A protein surface that mixes hydrophobic and charged side chains poses a chemical problem: a binder must cover the nonpolar groups without cutting the charges off from water or a suitable partner. The site examined here, on a type 11 methyltransferase from Methanolacinia, was of this kind. All structures and outcomes below are unverified model predictions, not measurements.

Target sequence: MEKAEEHFNNTAKNYENLIEKIVSDHKAFFNQAVSLVPDNGGDILELGSGTGYLTEKIIERNPGASVTCIDMTPEMIDVAMAKQNLEGVEFILGDFREKWPDKKFDMIISTLCFHHLPDIDREYIIGKIRDSLKDNGIFINGDVFKAGDPTLDDMLNDRWEKAMIKNGLSTEQTSGMIDKRKAAAKYIDTPEGFKEKLLKAGFEKVFCFYSYDIYGVFAAFK

Starting 65-residue minibinder: MKPLSDLSPRAREILEEVARDRLAKQGLEAEAMRIEDGRLYADTEGGEVEVMSESELHVFFFFFP

The predicted pose of the binder on its target:
């Protein structure tokens, strides 16, 4: 194993260990996110692929798929490309708000990258997604949501805090994540608000088929 | 770890709001903030205060917009 490849693999493991501490019931969340990935090939686009954590699960379920990934972080692309099981994946360095593949997809999938966007950017990208799907194509989004009520959001924050601590995040680190969520609340969709954005963009059927703590997984059918 | 000037406007807004809220609970008000050696510091009338450790700040930016 080359020293550079070993370095990137260790970086991926460290980042992915944090994912597993921060995301409540991460195994269920990511398994649900890929649960609708077909097993018969086809064209799949992943937005915000990061270290390739979800990408590996996509390939495991559909080894015959033509998978394209977009991420704006050069280090993340380097880390993902060092994974041998992702050798056939096409990685695009770019901001998907500005750079988009010139093809249509059977599935577009993303986890944990839409809640970072302002409302107008989320609406714009959802429109791009719908336009880039083939007929009968599916968009999958696993992400962070809020209840939109102070009492209910306090309860969600308490649940998430306990999960992060249980999963091994320090109390100091957990406190920072909770404070960040409270400060960012105005940018986070409710599940209902996100569903409305999908319907407004012209998706015919929209379903939230997984919800746990602050996390949800939506499917939207073109 | 990036200096404050390198953060997106929204990332900086969120970080500074968290910092101001924490300082206010201590009866303090920041005159300026900066990131040094992966830590978040605030300059107050009573002197420099560390608002976030390197460990916390590193994770704080995880999944950050």
């Amino acid at each position: 194993m080359e020293k550079a490849e070993e370095h990137f693999n260790n970086t991926a493991k460290n980042y992915e260990n944090l994912i597993e501490k921060i995301v409540s019931d991460h195994k269920a969340f990511f398994n649900q996110a890929v649960s609708l990935v077909p097993d018969n090939g086809g064209d799949i686009l992943e937005l915000g692929s990061g270290t390739g954590y979800l990408t590996e699960k996509i390939i495991e379920r559909n080894p015959g798929a033509s998978v394209t990934c977009i991420d704006m972080t050069p280090e993340m692309i380097d880390v993902a490309m060092a994974k041998q099981n992702l050798e056939g994946v096409e990685f695009i360095l770019g901001d998907f708000r500005e750079k988009w593949p010139d093809k249509k997809f059977d599935m577009i999938i993303s986890t944990l990258c839409f809640h970072h966007l302002p409302d107008i950017d989320r609406e714009y990208i959802i429109g791009k997604i719908r336009d880039s799907l083939k007929d009968n194509g599916i968009f999958i989004n696993g992400d962070v949501f809020k209840a939109g009520d102070p009492t209910l959001d306090d309860m969600l924050n308490d649940r998430w805090e306990k999960a992060m601590i249980k999963n091994g995040l320090s109390t100091e680190q957990t406190s920072g994540m909770i404070d960040k969520r409270k400060a960012a609340a105005k940018y986070i969709d409710t599940p209902e608000g996100f569903k409305e954005k999908l319907l407004k963009a012209g998706f015919e059927k929209v379903f939230c088929f997984y919800s746990y703590d602050i996390y949800g997984v939506f499917a939207a059918f073109k | 770890m990036k200096p404050l000037s390198d953060l997106s406007p929204r990332a900086r807004e969120i970080l500074e709001e968290v910092a101001r809220d924490r300082l206010a609970k201590q009866g303090l008000e920041a005159e300026a903030m900066r990131i040094e050696d992966g830590r978040l510091y605030a300059d107050t009338e009573g002197g420099e205060v560390e608002v976030m450790s390197e460990s916390e700040l590193h994770v704080f930016f995880f999944f950050f917009p």

Initially, the binder's first helix lay against target D179, A183, K186 and Y187. Its second helix and phenylalanine-rich tail ran past target E172 to K180 and reached Y15, L18, I19 and I22. Each mutant was compared with the parent sequence, the best design up to that point. All changes refer to the binder.

## Mutant 1

The predicted effect of V59L, F60L and F62L, all in the second helix, was a large reduction in binding. L59 reached more of the target, adding L18, I22 and L169. However, F62 had spanned target Y15, L18, I19 and I22, whereas L62 kept only Y15, and binder F63 lost target L112. Poorer coverage of this hydrophobic patch may have contributed, and the parent sequence was retained.

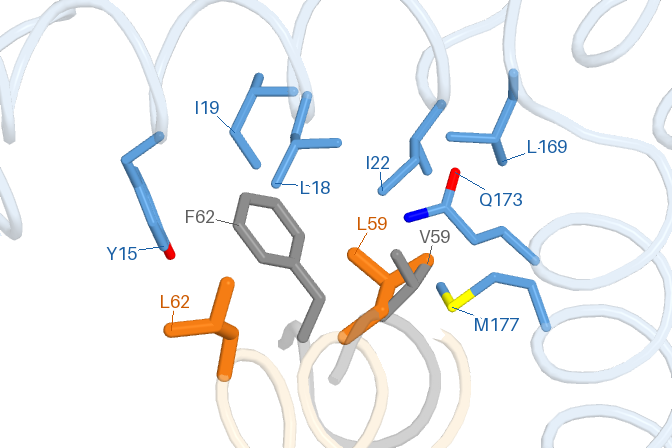
V59L and F62L near target Y15, L18, I19 and I22, with old side chains in gray, new ones in orange and target residues in blue. Only one of the repeated predictions is pictured each time, with dashes for its possible hydrogen bonds; the text counts only contacts that most of the models share.

## Mutant 2

With E17K, F60M and F64D, engagement of the target was predicted to be impaired. K17 and M60 kept their predecessors' contacts, while D64 in the tail gained a salt bridge to target K180 and a hydrogen bond to H116. Binder F62, meanwhile, lost target I22 and its backbone hydrogen bond to K180. The new polar pairings, which must compete with water, apparently did not compensate, and the changes were dropped.

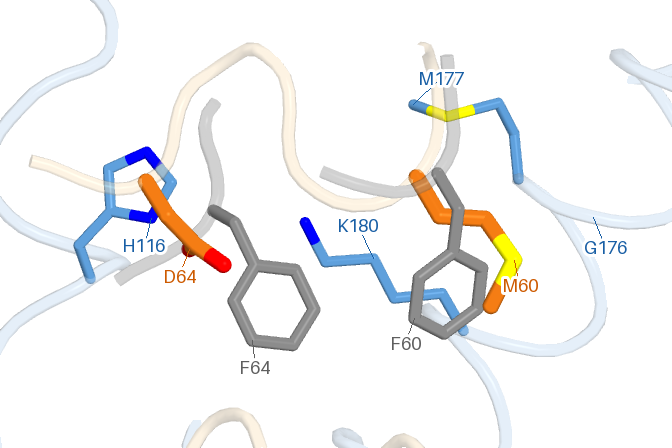
F60M and F64D beside target H116 and K180.

## Mutant 3

According to the model, R10Q and E13D in the first helix, with E56A in the second, increased binding. Q10 gave up the arginine's contacts with target H116 and L117 but stayed against P118 and Y187. The shorter D13 preserved the salt bridge to target K186 and the hydrogen bond to Y187. A56 still touched target E172 but no longer placed a negative charge beside it. Relief of that repulsion was a plausible cause, although it was not tested alone. This mutant became the parent sequence.

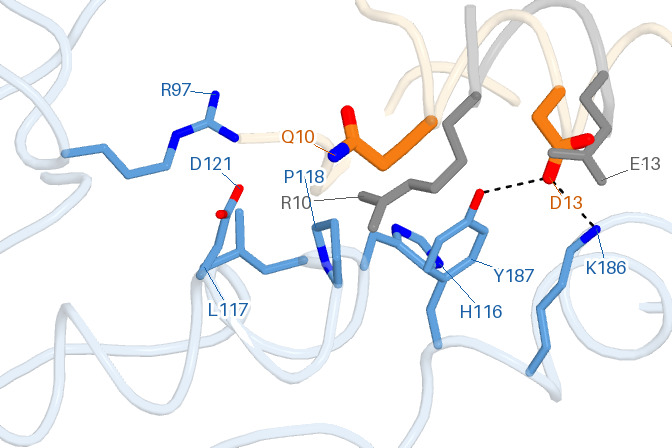
R10Q and E13D near target H116, P118, K186 and Y187.

## Mutant 4

For Q10M, E48P and F64N, the computed result was a large reduction in binding. M10 added packing against target H116 and L117, but N64 lost the phenylalanine's contact with H116, and binder V59 lost target I22. Position 48 had no persistent target contact before or after; proline there could have disturbed its strand by removing a backbone hydrogen-bond donor. None of the changes was kept.

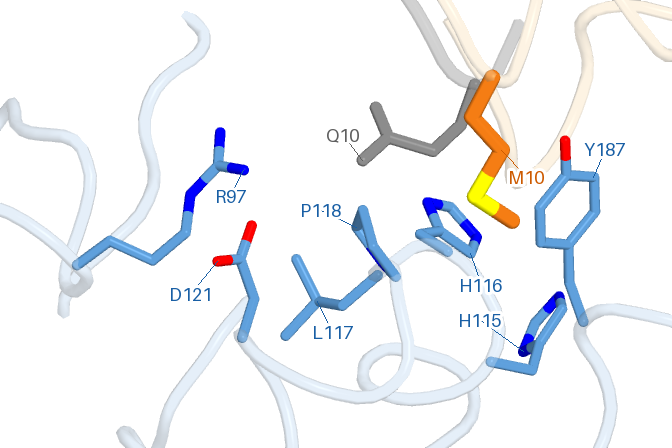
Q10M near target H116, L117, P118 and Y187.

## Mutant 5

On taking on Q10D, I14F and F60E, the binder was expected to engage the target far less well. No reliable bound arrangement emerged, so new contacts could not be assigned. I14 had nestled among target H116, K180, A184 and Y187, where a ring may not have fitted, and the other changes put charges at packing positions. The parent sequence stood.

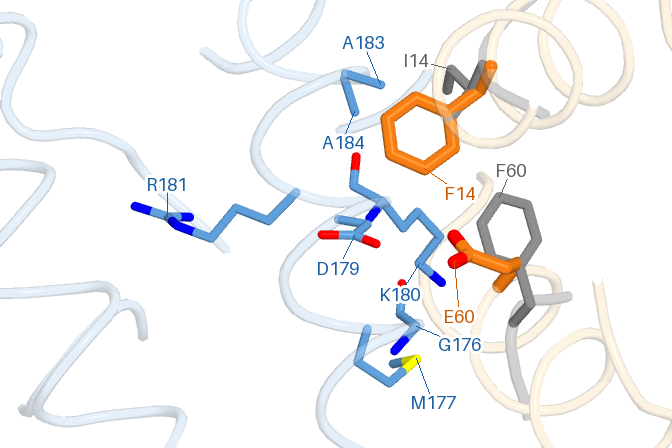
I14F and F60E laid onto the parent pose, near target D179, K180, A183 and A184.

## Mutant 6

The model indicated that A11M in the first helix, F62M in the second and F64P in the tail increased binding. The pose shifted, and M11 only grazed target H116 and K180. M62 kept just Y15 of the target's hydrophobic patch, but binder F63 now covered Y15, L18, I19 and I22. P64 exchanged target H116 and K180 for L112, H115 and V144, while binder P65 lay against H115, K180, R181, A184 and I188.

Position 62 had also shrunk in mutant 1, but here a neighboring ring took over the patch. The rigid proline pair may have stabilized this arrangement, although no single change could be credited. This mutant became the parent sequence.

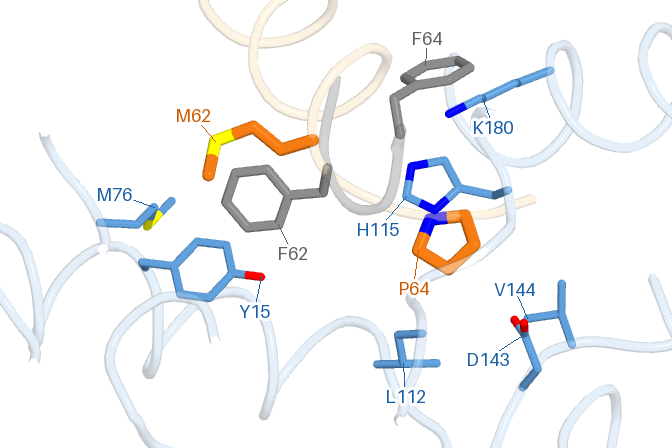
F62M and F64P near target Y15, L112, H115 and V144.

## Mutant 7

Judged against the parent sequence, the predicted effect of Q26K, S55E and H58F was essentially neutral. Position 26 remained without a lasting target contact. In the second helix, E55 kept a hydrogen bond to target Q173 through its backbone, which needs no particular side chain. F58 packed against target L18, which histidine had only brushed, without evident net benefit. The changes were not adopted.

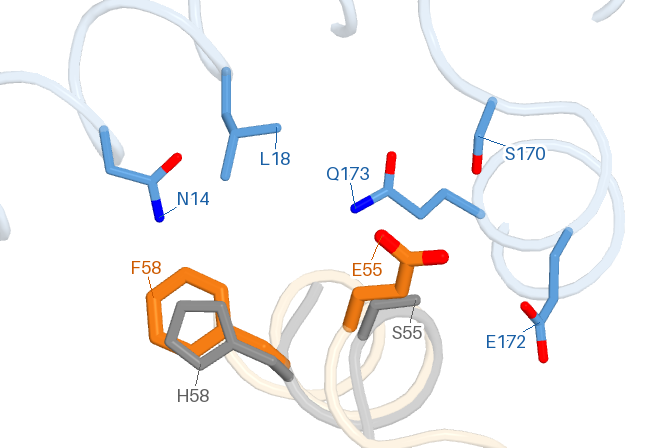
S55E and H58F near target L18, E172 and Q173.

## Mutant 8

With V18I, A56N and P64D, engagement was predicted to be severely impaired. The complex could not be modelled with confidence. V18 had packed against target D179, and A56 against E172. P64D plausibly cost the most, as it freed the tail's backbone and put a charge where proline had met target L112 and V144. The parent sequence was retained.

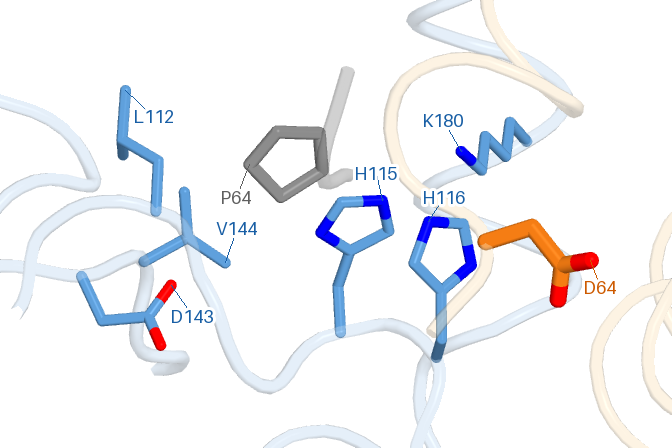
P64D laid onto the parent pose, near target L112, H115 and V144.

## Mutant 9

According to the model, R22F, F60Q and P65W greatly decreased binding. R22, in the first helix, had formed a salt bridge with target D179 and a hydrogen bond with S175; F22 could do neither. Q60 lost the backbone hydrogen bond to target K180. The bulky terminal W65 lay against target L112, H115 and H116, abandoning R181, A184 and I188. Any of these losses could have mattered, and the mutant was set aside.

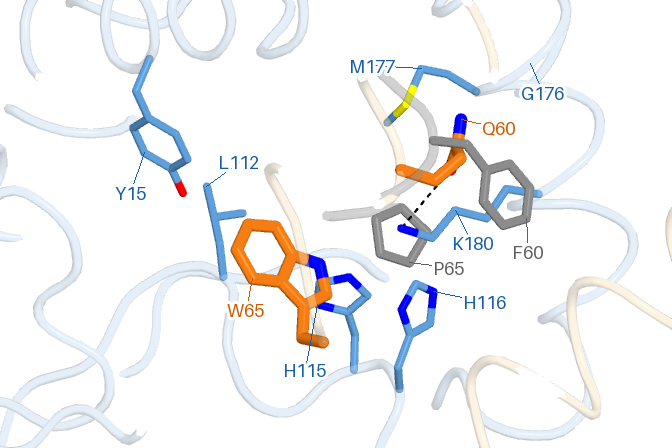
P65W and F60Q near target L112, H115, H116 and K180, with the old binder laid onto the new pose.

## Mutant 10

The computed effect of V59A, F60L and F63Y was a steep reduction in binding. The smaller A59 lost target M177, whereas L60 kept the contacts with K180. Y63 formed a hydrogen bond with target Y215 and touched L112 and M177, but left Y15, L18 and I19. Its hydroxyl may have favored a position away from the hydrophobic patch. The parent sequence stood.

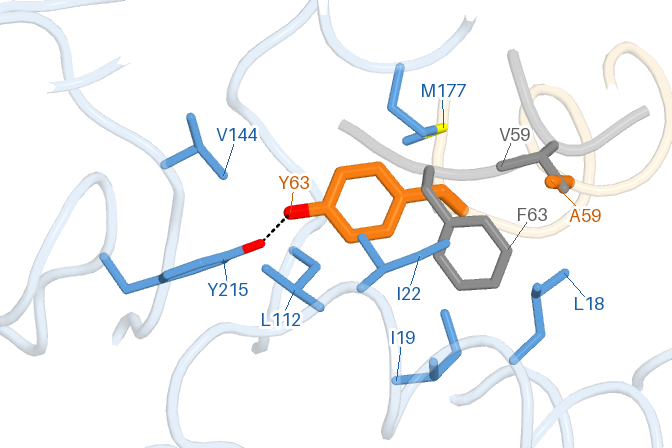
F63Y and V59A among target L18, I19, I22, M177 and Y215.

## Mutant 11

A binder carrying Q10L, E17M and P65I was expected to engage the target much more weakly. L10 traded a hydrogen bond to the backbone of target H115 for packing on H116 and L117, while M17 still met A183. I65 moved to target V144 and W160, keeping H115 but leaving K180, R181, A184 and I188, and binder P64 lost target L112. Added hydrophobicity apparently did not replace the proline's fit, and the changes were dropped.

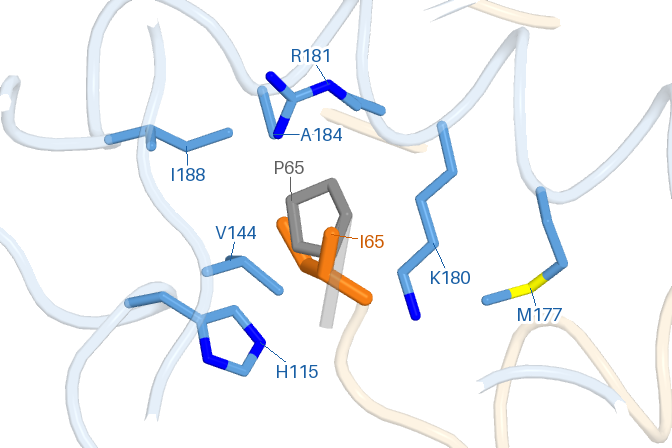
P65I near target H115, V144, R181 and I188.

## Mutant 12

In the model, F60W, F63Y and P65L sharply decreased binding. The pose shifted, and although W60 added target G176, Y63 merely grazed I19 and L65 scarcely reached L112. Both tail positions had lost broad contacts, which probably outweighed the gain. The parent sequence was retained.

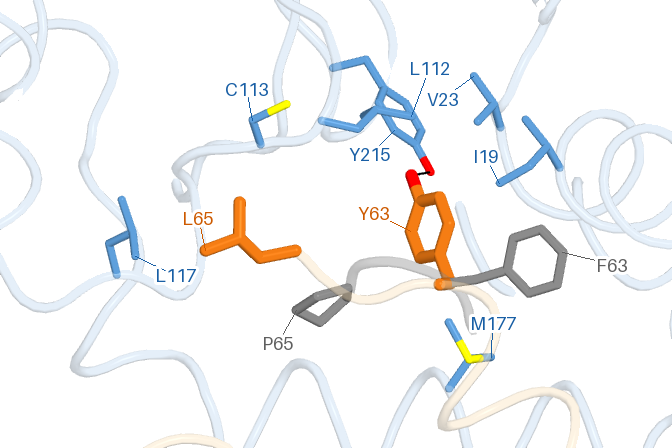
P65L and F63Y near target I19, L112 and M177, with the old binder laid onto the new pose.

## Mutant 13

The predicted effect of S53H, F60L and P64V was a large reduction in binding. H53, in the loop before the second helix, lost the serine's hydrogen bond to target E172, while L60 stayed on K180. The pose shifted, V64 hardly touched target L112, and binder F63 lost target Y15 and L18. Valine is nonpolar and close to proline in size, so backbone shape may have mattered at position 64. The changes were not kept.

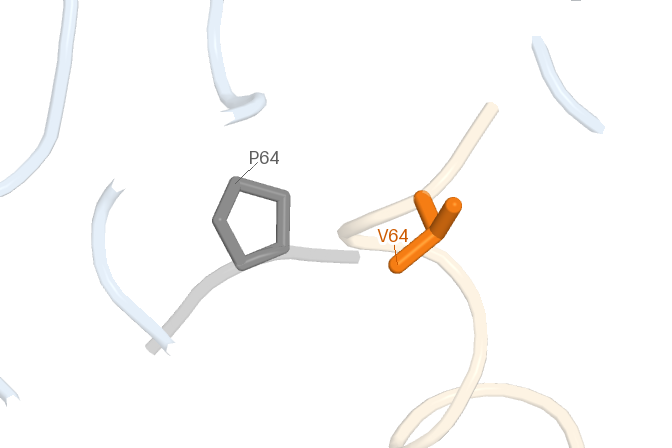
P64V with the old binder laid onto the new pose and no target residue close enough to be drawn.

## Mutant 14

With E17R, F60L and F63Y, engagement was predicted to be greatly impaired. R17 brought a positive charge near target K186, a likely repulsion. L60 added target G176 and M177, but Y63 lost Y15, L18 and the backbone hydrogen bond to K180. Tyrosine again covered less of the patch than phenylalanine had, and the parent sequence stood.

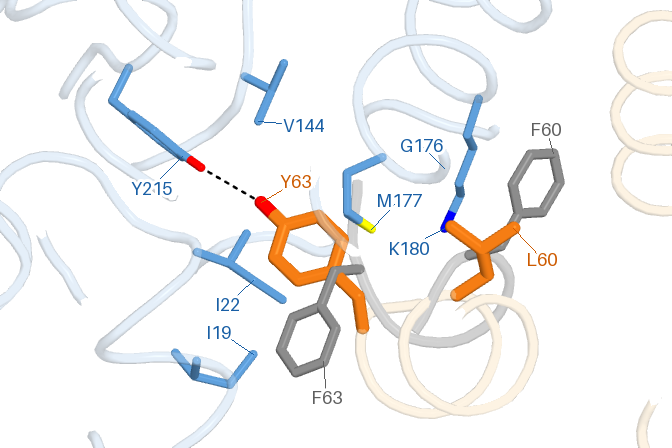
F63Y and F60L near target I19, I22, M177 and K180.

## Mutant 15

According to the model, I14N, E17R and F63Y greatly decreased binding. No dependable pose was obtained, so contacts could not explain the result. I14N put a polar amide where isoleucine had packed against target K180, A183, A184 and Y187, which may have compounded the other two changes. The mutant was not adopted.

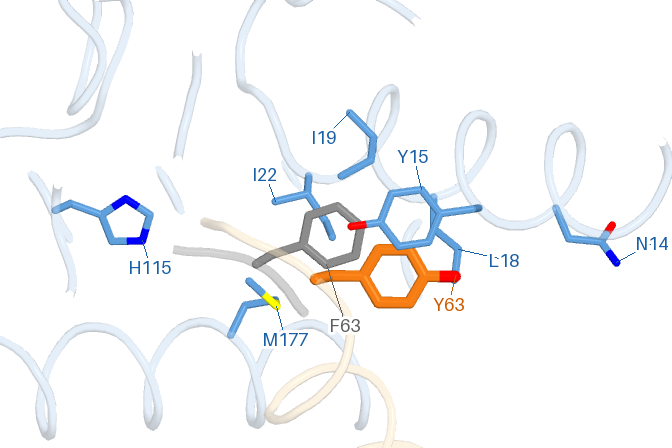
F63Y near target Y15, L18, I19 and I22.

## Final design

Mutant 6 was the best overall, carrying R10Q, A11M, E13D, E56A, F62M and F64P. Its interface was modelled with confidence, and it was predicted to bind better than the starting design.

Final sequence: MKPLSDLSPQMRDILEEVARDRLAKQGLEAEAMRIEDGRLYADTEGGEVEVMSESALHVFFMFPP

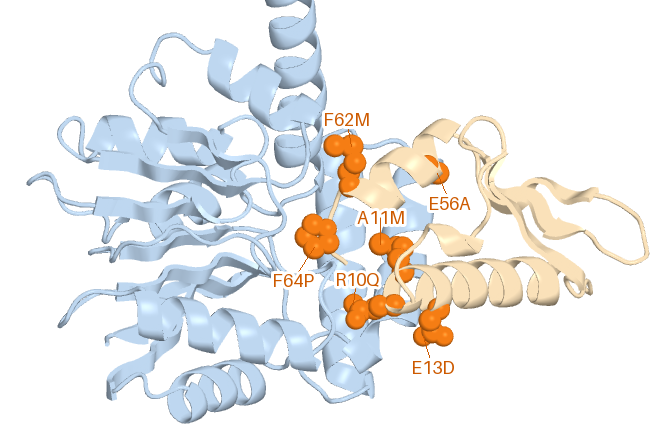
The final complex, with the target in pale blue, the binder in pale orange and side chains that differ from the start as orange spheres.

Because changes were always made together, preferences at single positions remained inferences. The predictions favored a closely fitted nonpolar tail: F63 over target Y15, L18, I19 and I22, P64 against target L112 and V144, and P65 by target R181, A184 and I188. They also favored aliphatic I14 against target A184 and Y187, V59 against target M177, and F60 against target K180. Among polar contacts, they favored an acid at binder position 13 for target K186, arginine at 22 for target D179 and serine at 53 for target E172, with a small uncharged residue at 56. They disfavored like charges near target E172 or K186, tyrosine at binder position 63, aromatic or polar replacements for I14, and loss of either tail proline.